# Substitutions in an antibody Fv against dTDP-4-dehydrorhamnose 3,5-epimerase

Target, the epimerase from Pseudomonadota: MIEGVIKTDLTIVPMNTGSILHAYLKTQNAHIDIQEIYFSTIQHESIRAWKCHTQMTINLSVVSGSIKIAMIDGRKNSTSYLSIDEIILSQSPYFRLTIPPGIWYGFLGLTSPDSIICNIADLAHDPKEIMRKDYNDFDYTF

Starting Fv, numbered sequentially along each chain: VH: QVQLQQPGAELVKPGASVKVSCKASGYTFTNYSTYWVKQRPGQGLEWIGRINSKNGKTNYNQKFKGKATLTVDKSSSTAYMQLSSLTSEDSAVYYCAIETPYPFGTMVYWGQGTSVTVSS VL: DIVMTQSQKFMSTSVGDRVSVTCKASQNVLAFFAWYQQKPGQSPKALIYSATRRLSGVPDRFTGSGSGTDFTLTISNVQSEDLAEYFCQQFYDATSTFGAGTKLELK

A model of the two together, with the target as the first chain:
Amino acid sequence: MIEGVIKTDLTIVPMNTGSILHAYLKTQNAHIDIQEIYFSTIQHESIRAWKCHTQMTINLSVVSGSIKIAMIDGRKNSTSYLSIDEIILSQSPYFRLTIPPGIWYGFLGLTSPDSIICNIADLAHDPKEIMRKDYNDFDYTF
Amino acid sequence: QVQLQQPGAELVKPGASVKVSCKASGYTFTNYSTYWVKQRPGQGLEWIGRINSKNGKTNYNQKFKGKATLTVDKSSSTAYMQLSSLTSEDSAVYYCAIETPYPFGTMVYWGQGTSVTVSS
Amino acid sequence: DIVMTQSQKFMSTSVGDRVSVTCKASQNVLAFFAWYQQKPGQSPKALIYSATRRLSGVPDRFTGSGSGTDFTLTISNVQSEDLAEYFCQQFYDATSTFGAGTKLELK
Repeated sequence: MIEGVIKTDLTIVPMNTGSILHAYLKTQNAHIDIQEIYFSTIQHESIRAWKCHTQMTINLSVVSGSIKIAMIDGRKNSTSYLSIDEIILSQSPYFRLTIPPGIWYGFLGLTSPDSIICNIADLAHDPKEIMRKDYNDFDYTF
Repeated sequence: QVQLQQPGAELVKPGASVKVSCKASGYTFTNYSTYWVKQRPGQGLEWIGRINSKNGKTNYNQKFKGKATLTVDKSSSTAYMQLSSLTSEDSAVYYCAIETPYPFGTMVYWGQGTSVTVSS
Repeated sequence: DIVMTQSQKFMSTSVGDRVSVTCKASQNVLAFFAWYQQKPGQSPKALIYSATRRLSGVPDRFTGSGSGTDFTLTISNVQSEDLAEYFCQQFYDATSTFGAGTKLELK
């Protein structure tokens, strides 16, 4: 596991009429200084890579569908520098993935219809803190 | 609450070794790296290195390779720094600190420091 | 190694003043940069992470600014408890380094 990447189990409450997907409870998550919450979608077999934040910590969960996240540790100070991890996000199991700054990440959509990703961000969107690379800039294949 | 406990002082002879402990509590030890920082009297802070508590992997400041050896004991949630071949230049306060994943990259929790005195 | 230069070793101030502590990196460190405060006989205390972001519990009179090579810690409305030494740190490179410190003193 890349240093500082954390999985936090989340709760789904099943009901006769549907389910309640818990995303955030302050009494259990006070360390997340929420500045923005957004949902994004990704199509089956679509790839969205690579992005790296220099200030934002992202907190991702998948509320519908399934995605594969690939992570490459770009932090020269890290004991896991240049390590690659792959993690699948879905409702089963349902968890939040915390990705600190300095880690390159990309998504592959695994299911149809479009998967829905929730990000609880500790920084509002700011293009000045985001680095980008083309998919083929790393020697990696989903 | 996060705590890092260090011994207050160590008196050692030149040429000897000393092993400074840093006992962690109030967090999952294996989720964090432990950092070590040197501060000589009246001087600034000097980064010695870091150790990943899960797998024992280290990054050292090149200046301290051969001088400092970082280890962890996961069963006791304790990080250690051994200083070898001690000289008067090694007399300093040595801090342990942890990098938390949130906020990343910053040493938020510090031990109280261990004063190492090398005297003949 | 990346050299972190704090050009002022001492700065004199009065309660209520606005002061700025500067730090220059010898290479681009992006936002992988922090500020620490240290009072006599105490451990360092983190103030600012990711160059501009204040840690919880740090008064809003402390402001971090800059990115890349030039960084500033600004203290507006200086209080007596702010009389301390301030260190910058980069954690961009494999070896992290600190500035030599700036001691804020009362006039």

All structures and binding changes here are computed predictions, unconfirmed by measurement.

## Design 1

Does VH Y35Q improve or worsen binding?

Prediction: It improves binding and becomes the reference. Neither tyrosine nor glutamine at this CDR-H1 position touches the target steadily, so the benefit is probably indirect. VH Trp47 gains contact with target Asn77, while VH Lys57 stops resting against target Thr79.

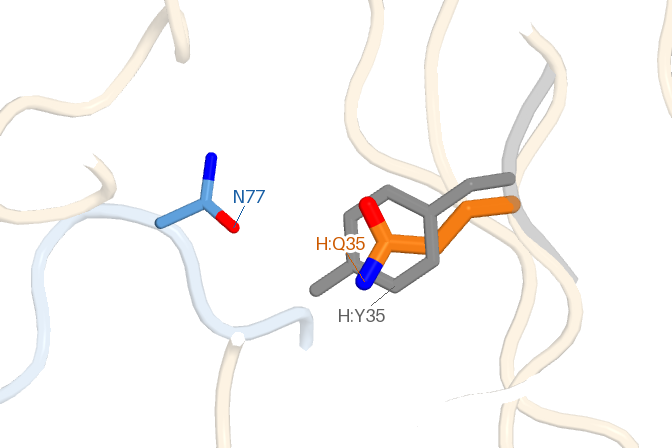
VH Y35Q near target Asn77, with the old side chain gray, the new one orange and target residues blue. Throughout, dashed lines are the polar contacts of just the one model drawn; some don't hold up in repeat predictions, and the text doesn't count them.

## Design 2

Does VL A31L make this a better binder?

Prediction: No, it is about the same, and the reference stays. In CDR-L1, alanine touches target Gln55, and the longer leucine also reaches target Thr54. CDR-H3 gains some contacts and loses others, perhaps leaving no net benefit.

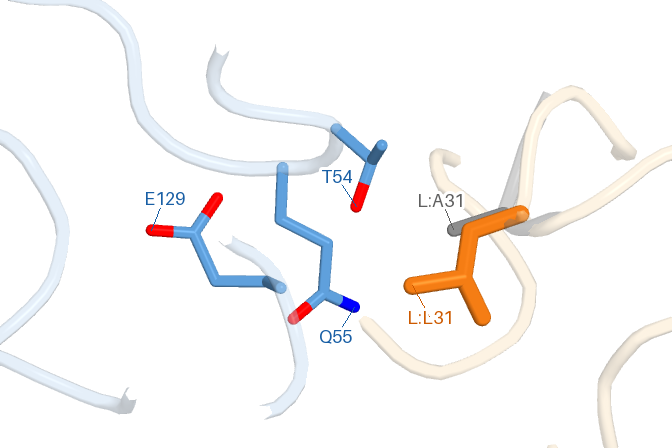
VL A31L with target Thr54, Gln55 and Glu129.

## Design 3

What's the verdict on VH Y102W with VL A31N?

Prediction: Unfavourable, with much weaker binding. In CDR-H3, tryptophan keeps tyrosine's contacts with target His31, Thr57 and Asp122, but loses target Ile32, Thr98 and a hydrogen bond to target Asn59. VL Asn31 only grazes target Gln55. Either substitution could be responsible.

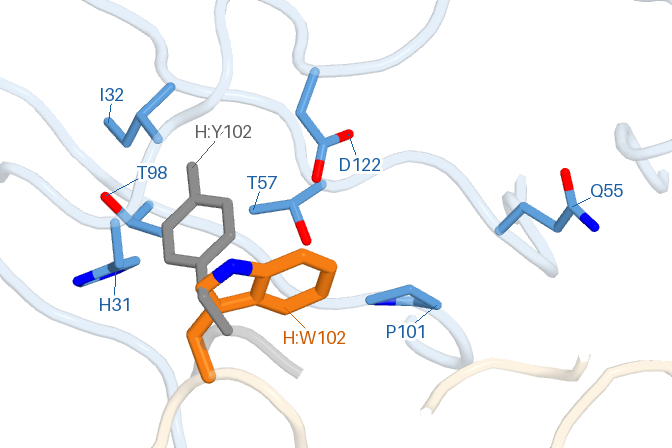
VH Y102W among target His31, Ile32, Thr57, Thr98 and Asp122.

## Design 4

How does VL S96N affect the bound state?

Prediction: It is strongly destabilised. Both side chains at this CDR-L3 position merely brush target Asn77. The larger amide may disturb its neighbours: VH Trp47 loses contact with that residue, and the hydrogen bonds to it rearrange.

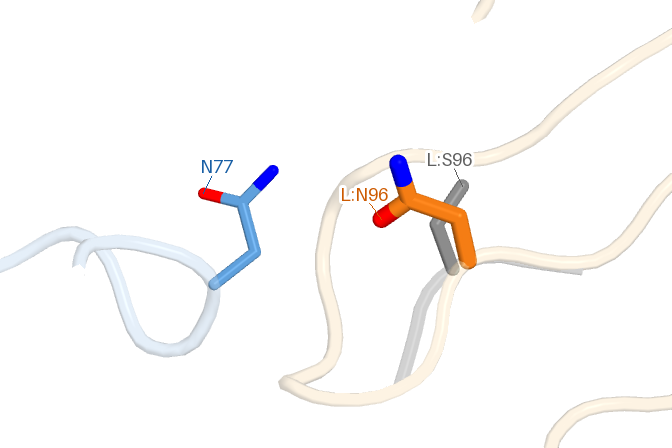
VL S96N beside target Asn77.

## Design 5

What does VL R53Q do to binding strength?

Prediction: It decreases sharply. This CDR-L2 arginine forms a salt bridge with target Asp122, hydrogen-bonds to the backbone of target Gln55 and Asp122, and lies against target Leu123. Shorter, uncharged glutamine scarcely reaches them, suggesting that charge and length matter. A new hydrogen bond from VL Tyr49 to target Asp122 does not compensate.

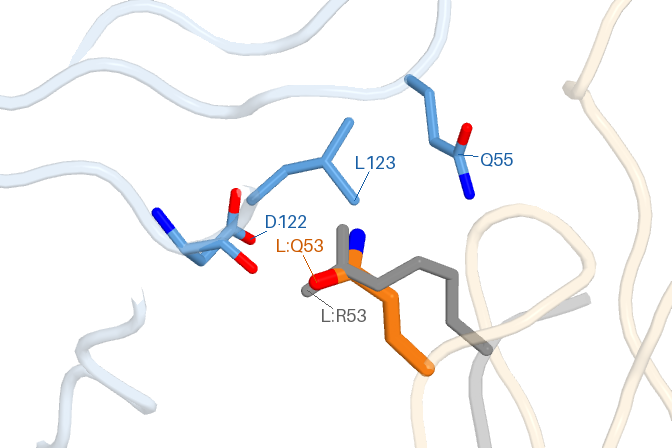
VL R53Q with target Gln55, Asp122 and Leu123.

## Design 6

Suppose VL A31G and VL A94P were present. Would this be a poorer binder?

Prediction: Yes, a poorer one. In CDR-L3, proline preserves alanine's contact with target Lys76 and its backbone hydrogen bond to target Asn77. Glycine, lacking a side chain, loses target Gln55, as do VL Ser50 and Thr52. That casts suspicion on glycine, though neither substitution is tested alone.

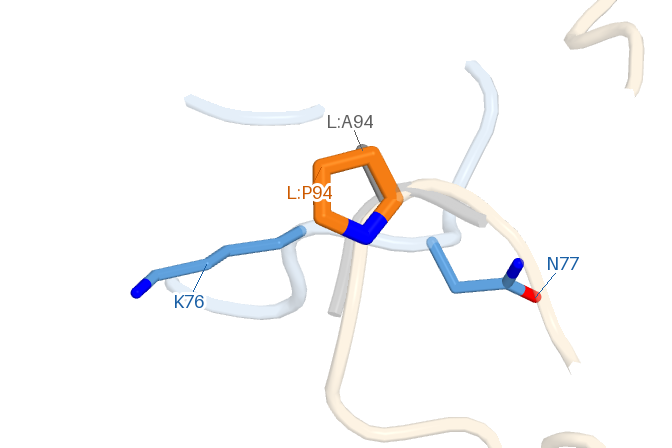
VL A94P beside target Lys76 and Asn77.

## Design 7

Do VH S33N and VL R53Y together improve or worsen binding?

Prediction: They worsen it greatly, and the complex cannot be modelled reliably. The replaced CDR-H1 serine hydrogen-bonds to target Glu3, and tyrosine cannot reproduce arginine's salt bridge to target Asp122. That fits Design 5, but the part played by VH Asn33 is unknown.

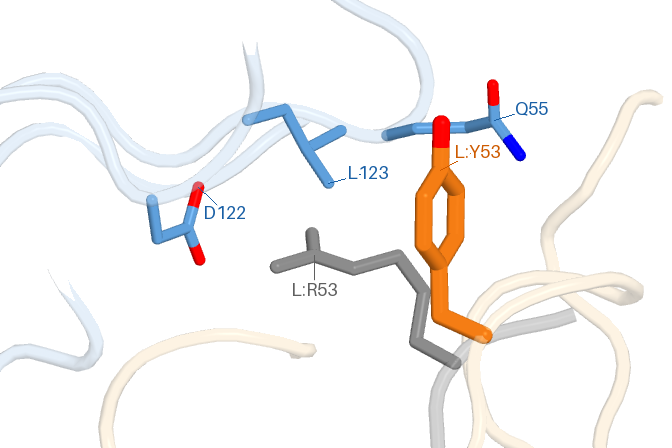
VL R53Y with target Gln55, Asp122 and Leu123.

## Design 8

Does VL F32S make this a better binder?

Prediction: No, a far worse one, with no trustworthy bound arrangement. The CDR-L1 phenylalanine covers target Thr54, Pro101 and Gly102. Small, polar serine presumably cannot replace that broad hydrophobic surface.

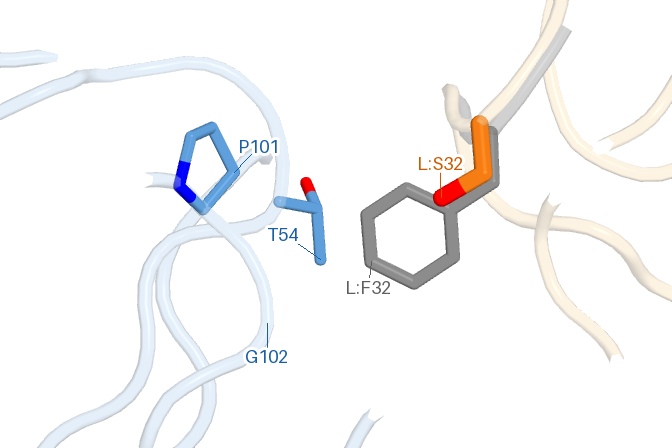
VL F32S laid onto the reference pose, with target Thr54, Pro101 and Gly102.

## Design 9

What's the verdict on VH R50S with VL R53K?

Prediction: Unfavourable, with far weaker binding. In CDR-H2, serine gives up arginine's salt bridge to target Glu3 and hydrogen bond to target Asn77. Lysine keeps the VL salt bridge and backbone hydrogen bonds, losing only target Leu123. Serine seems the likelier cause, although the pairing leaves this open.

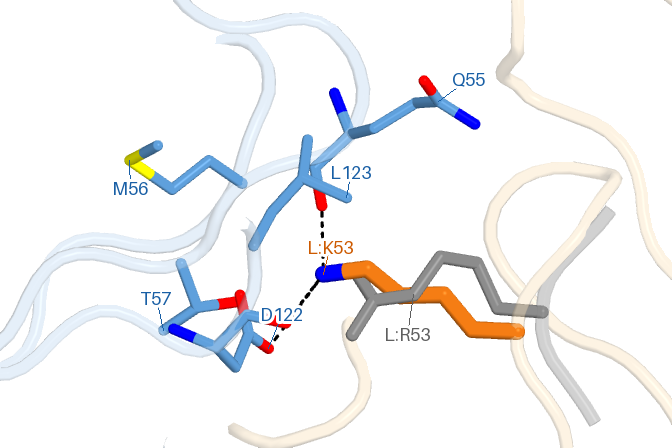
VL R53K with target Gln55, Asp122 and Leu123.

## Design 10

How would you characterise the effect of VL Y92Q on the bound state?

Prediction: It is essentially unaltered, and the reference stays. Both residues sit in CDR-L3 at the fringe of target Lys76 and Asn77, so the ring probably contributes little. VH Tyr102 loses target His31 and Ile32 at no evident cost.

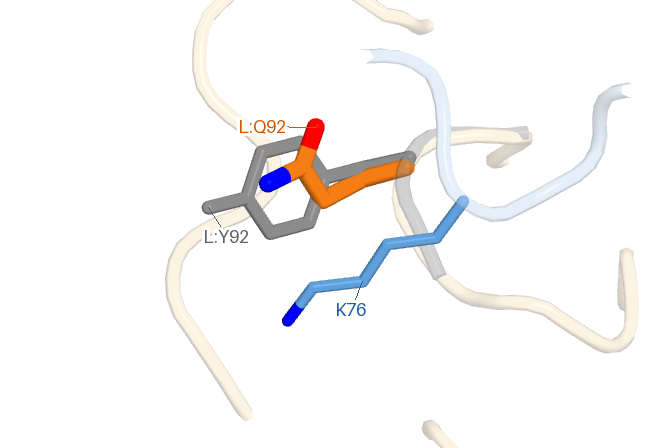
VL Y92Q near target Lys76.

## Design 11

What do VH N59L and VH F104Y do to binding strength?

Prediction: It increases, and this design becomes the reference. In CDR-H2, leucine trades a hydrogen bond to the backbone of target Asn77 for close packing against that residue, while VH Arg50 picks up a bond to the same backbone. In CDR-H3, tyrosine retains target Arg75 and exchanges target Ser78 for Pro100. Better packing may explain the gain, but neither substitution can be credited alone.

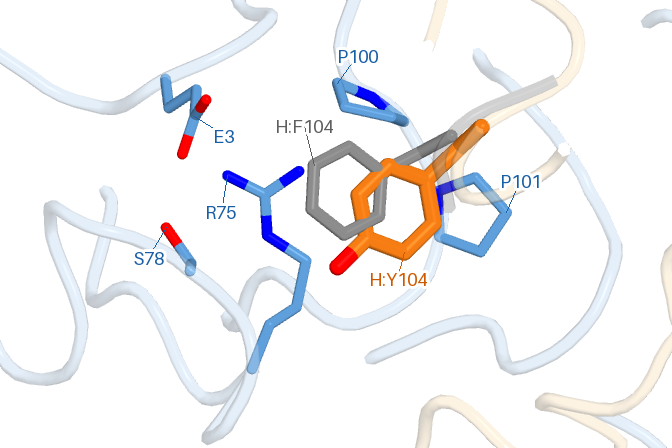
VH F104Y with target Arg75, Ser78 and Pro100.

## Design 12

Suppose VH N52E and VL D93N were present. Would binding be poorer?

Prediction: Yes, poorer. Glutamate in CDR-H2 keeps asparagine's hydrogen bond to target Thr79 but brings negative charge close to target Glu3, where repulsion is plausible. The CDR-L3 substitution removes a charge near target Lys76 and may also contribute.

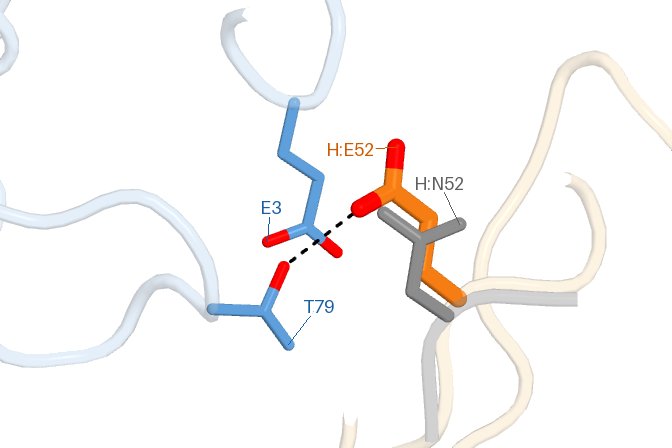
VH N52E with target Glu3 and Thr79.

## Design 13

Does VL D93T improve or worsen binding?

Prediction: It worsens binding. Both side chains hardly touch target Lys76 and Asn77, and VH Pro101 even gains a backbone hydrogen bond to target Thr57, so contacts do not explain the loss. Aspartate may attract the lysine from a distance, which would also fit Design 12.

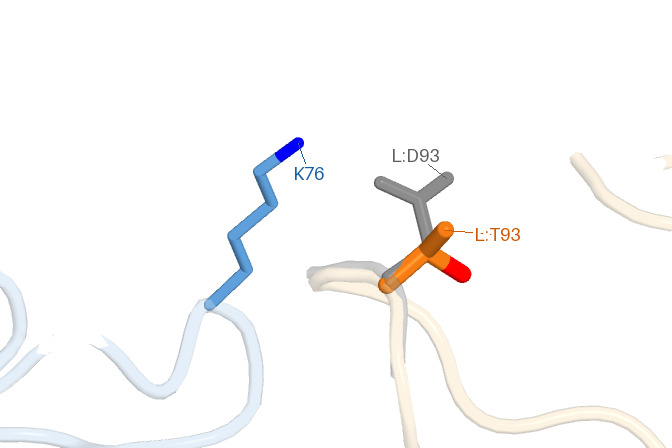
VL D93T near target Lys76.

## Design 14

Does VH R50E make this a better binder?

Prediction: No, a much worse one, whose position on the target is uncertain. Arginine pairs with target Glu3 and hydrogen-bonds to both the side chain and backbone of target Asn77. Glutamate likely turns attraction into repulsion. Design 9 likewise suggests that this site needs a long, positive side chain.

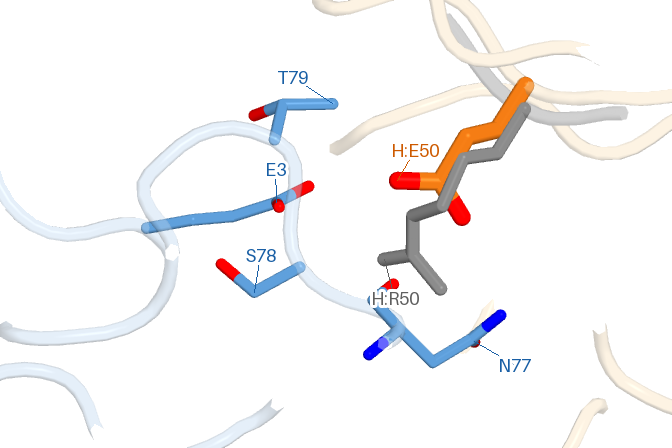
VH R50E laid onto the reference pose, with target Glu3, Asn77 and Thr79.

## What this target wants

Design 11, carrying VH Y35Q, N59L and F104Y, is predicted to bind best, and its interface is modelled confidently.

Final sequence: VH: QVQLQQPGAELVKPGASVKVSCKASGYTFTNYSTQWVKQRPGQGLEWIGRINSKNGKTLYNQKFKGKATLTVDKSSSTAYMQLSSLTSEDSAVYYCAIETPYPYGTMVYWGQGTSVTVSS VL: DIVMTQSQKFMSTSVGDRVSVTCKASQNVLAFFAWYQQKPGQSPKALIYSATRRLSGVPDRFTGSGSGTDFTLTISNVQSEDLAEYFCQQFYDATSTFGAGTKLELK

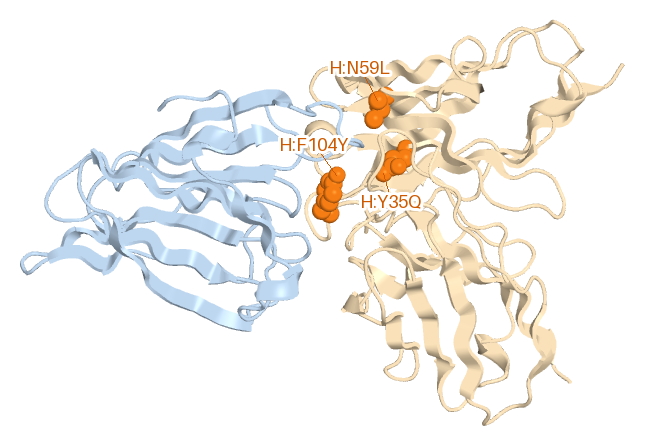
The final complex, target pale blue and binder pale orange, with side chains that differ from the start as orange spheres.

The predictions favor arginines facing the target's acidic residues: VH Arg50 at Glu3 and VL Arg53 at Asp122. They also favor a large hydrophobic side chain, VL Phe32, over target Thr54, Pro101 and Gly102. Glutamine is preferred to tyrosine at VH 35, and VH Leu59 and Tyr104 are favored as a pair, against target Asn77, Arg75 and Pro100. With less certainty, they support keeping VH Ser33 and Tyr102.

VL 31 tolerates leucine and VL 92 glutamine, without predicted gain. The models argue against adding negative charge near target Glu3, removing either arginine's charge or shrinking VL Phe32. They also favor leaving VL Asp93 and Ser96 in place, despite how little those residues touch the target.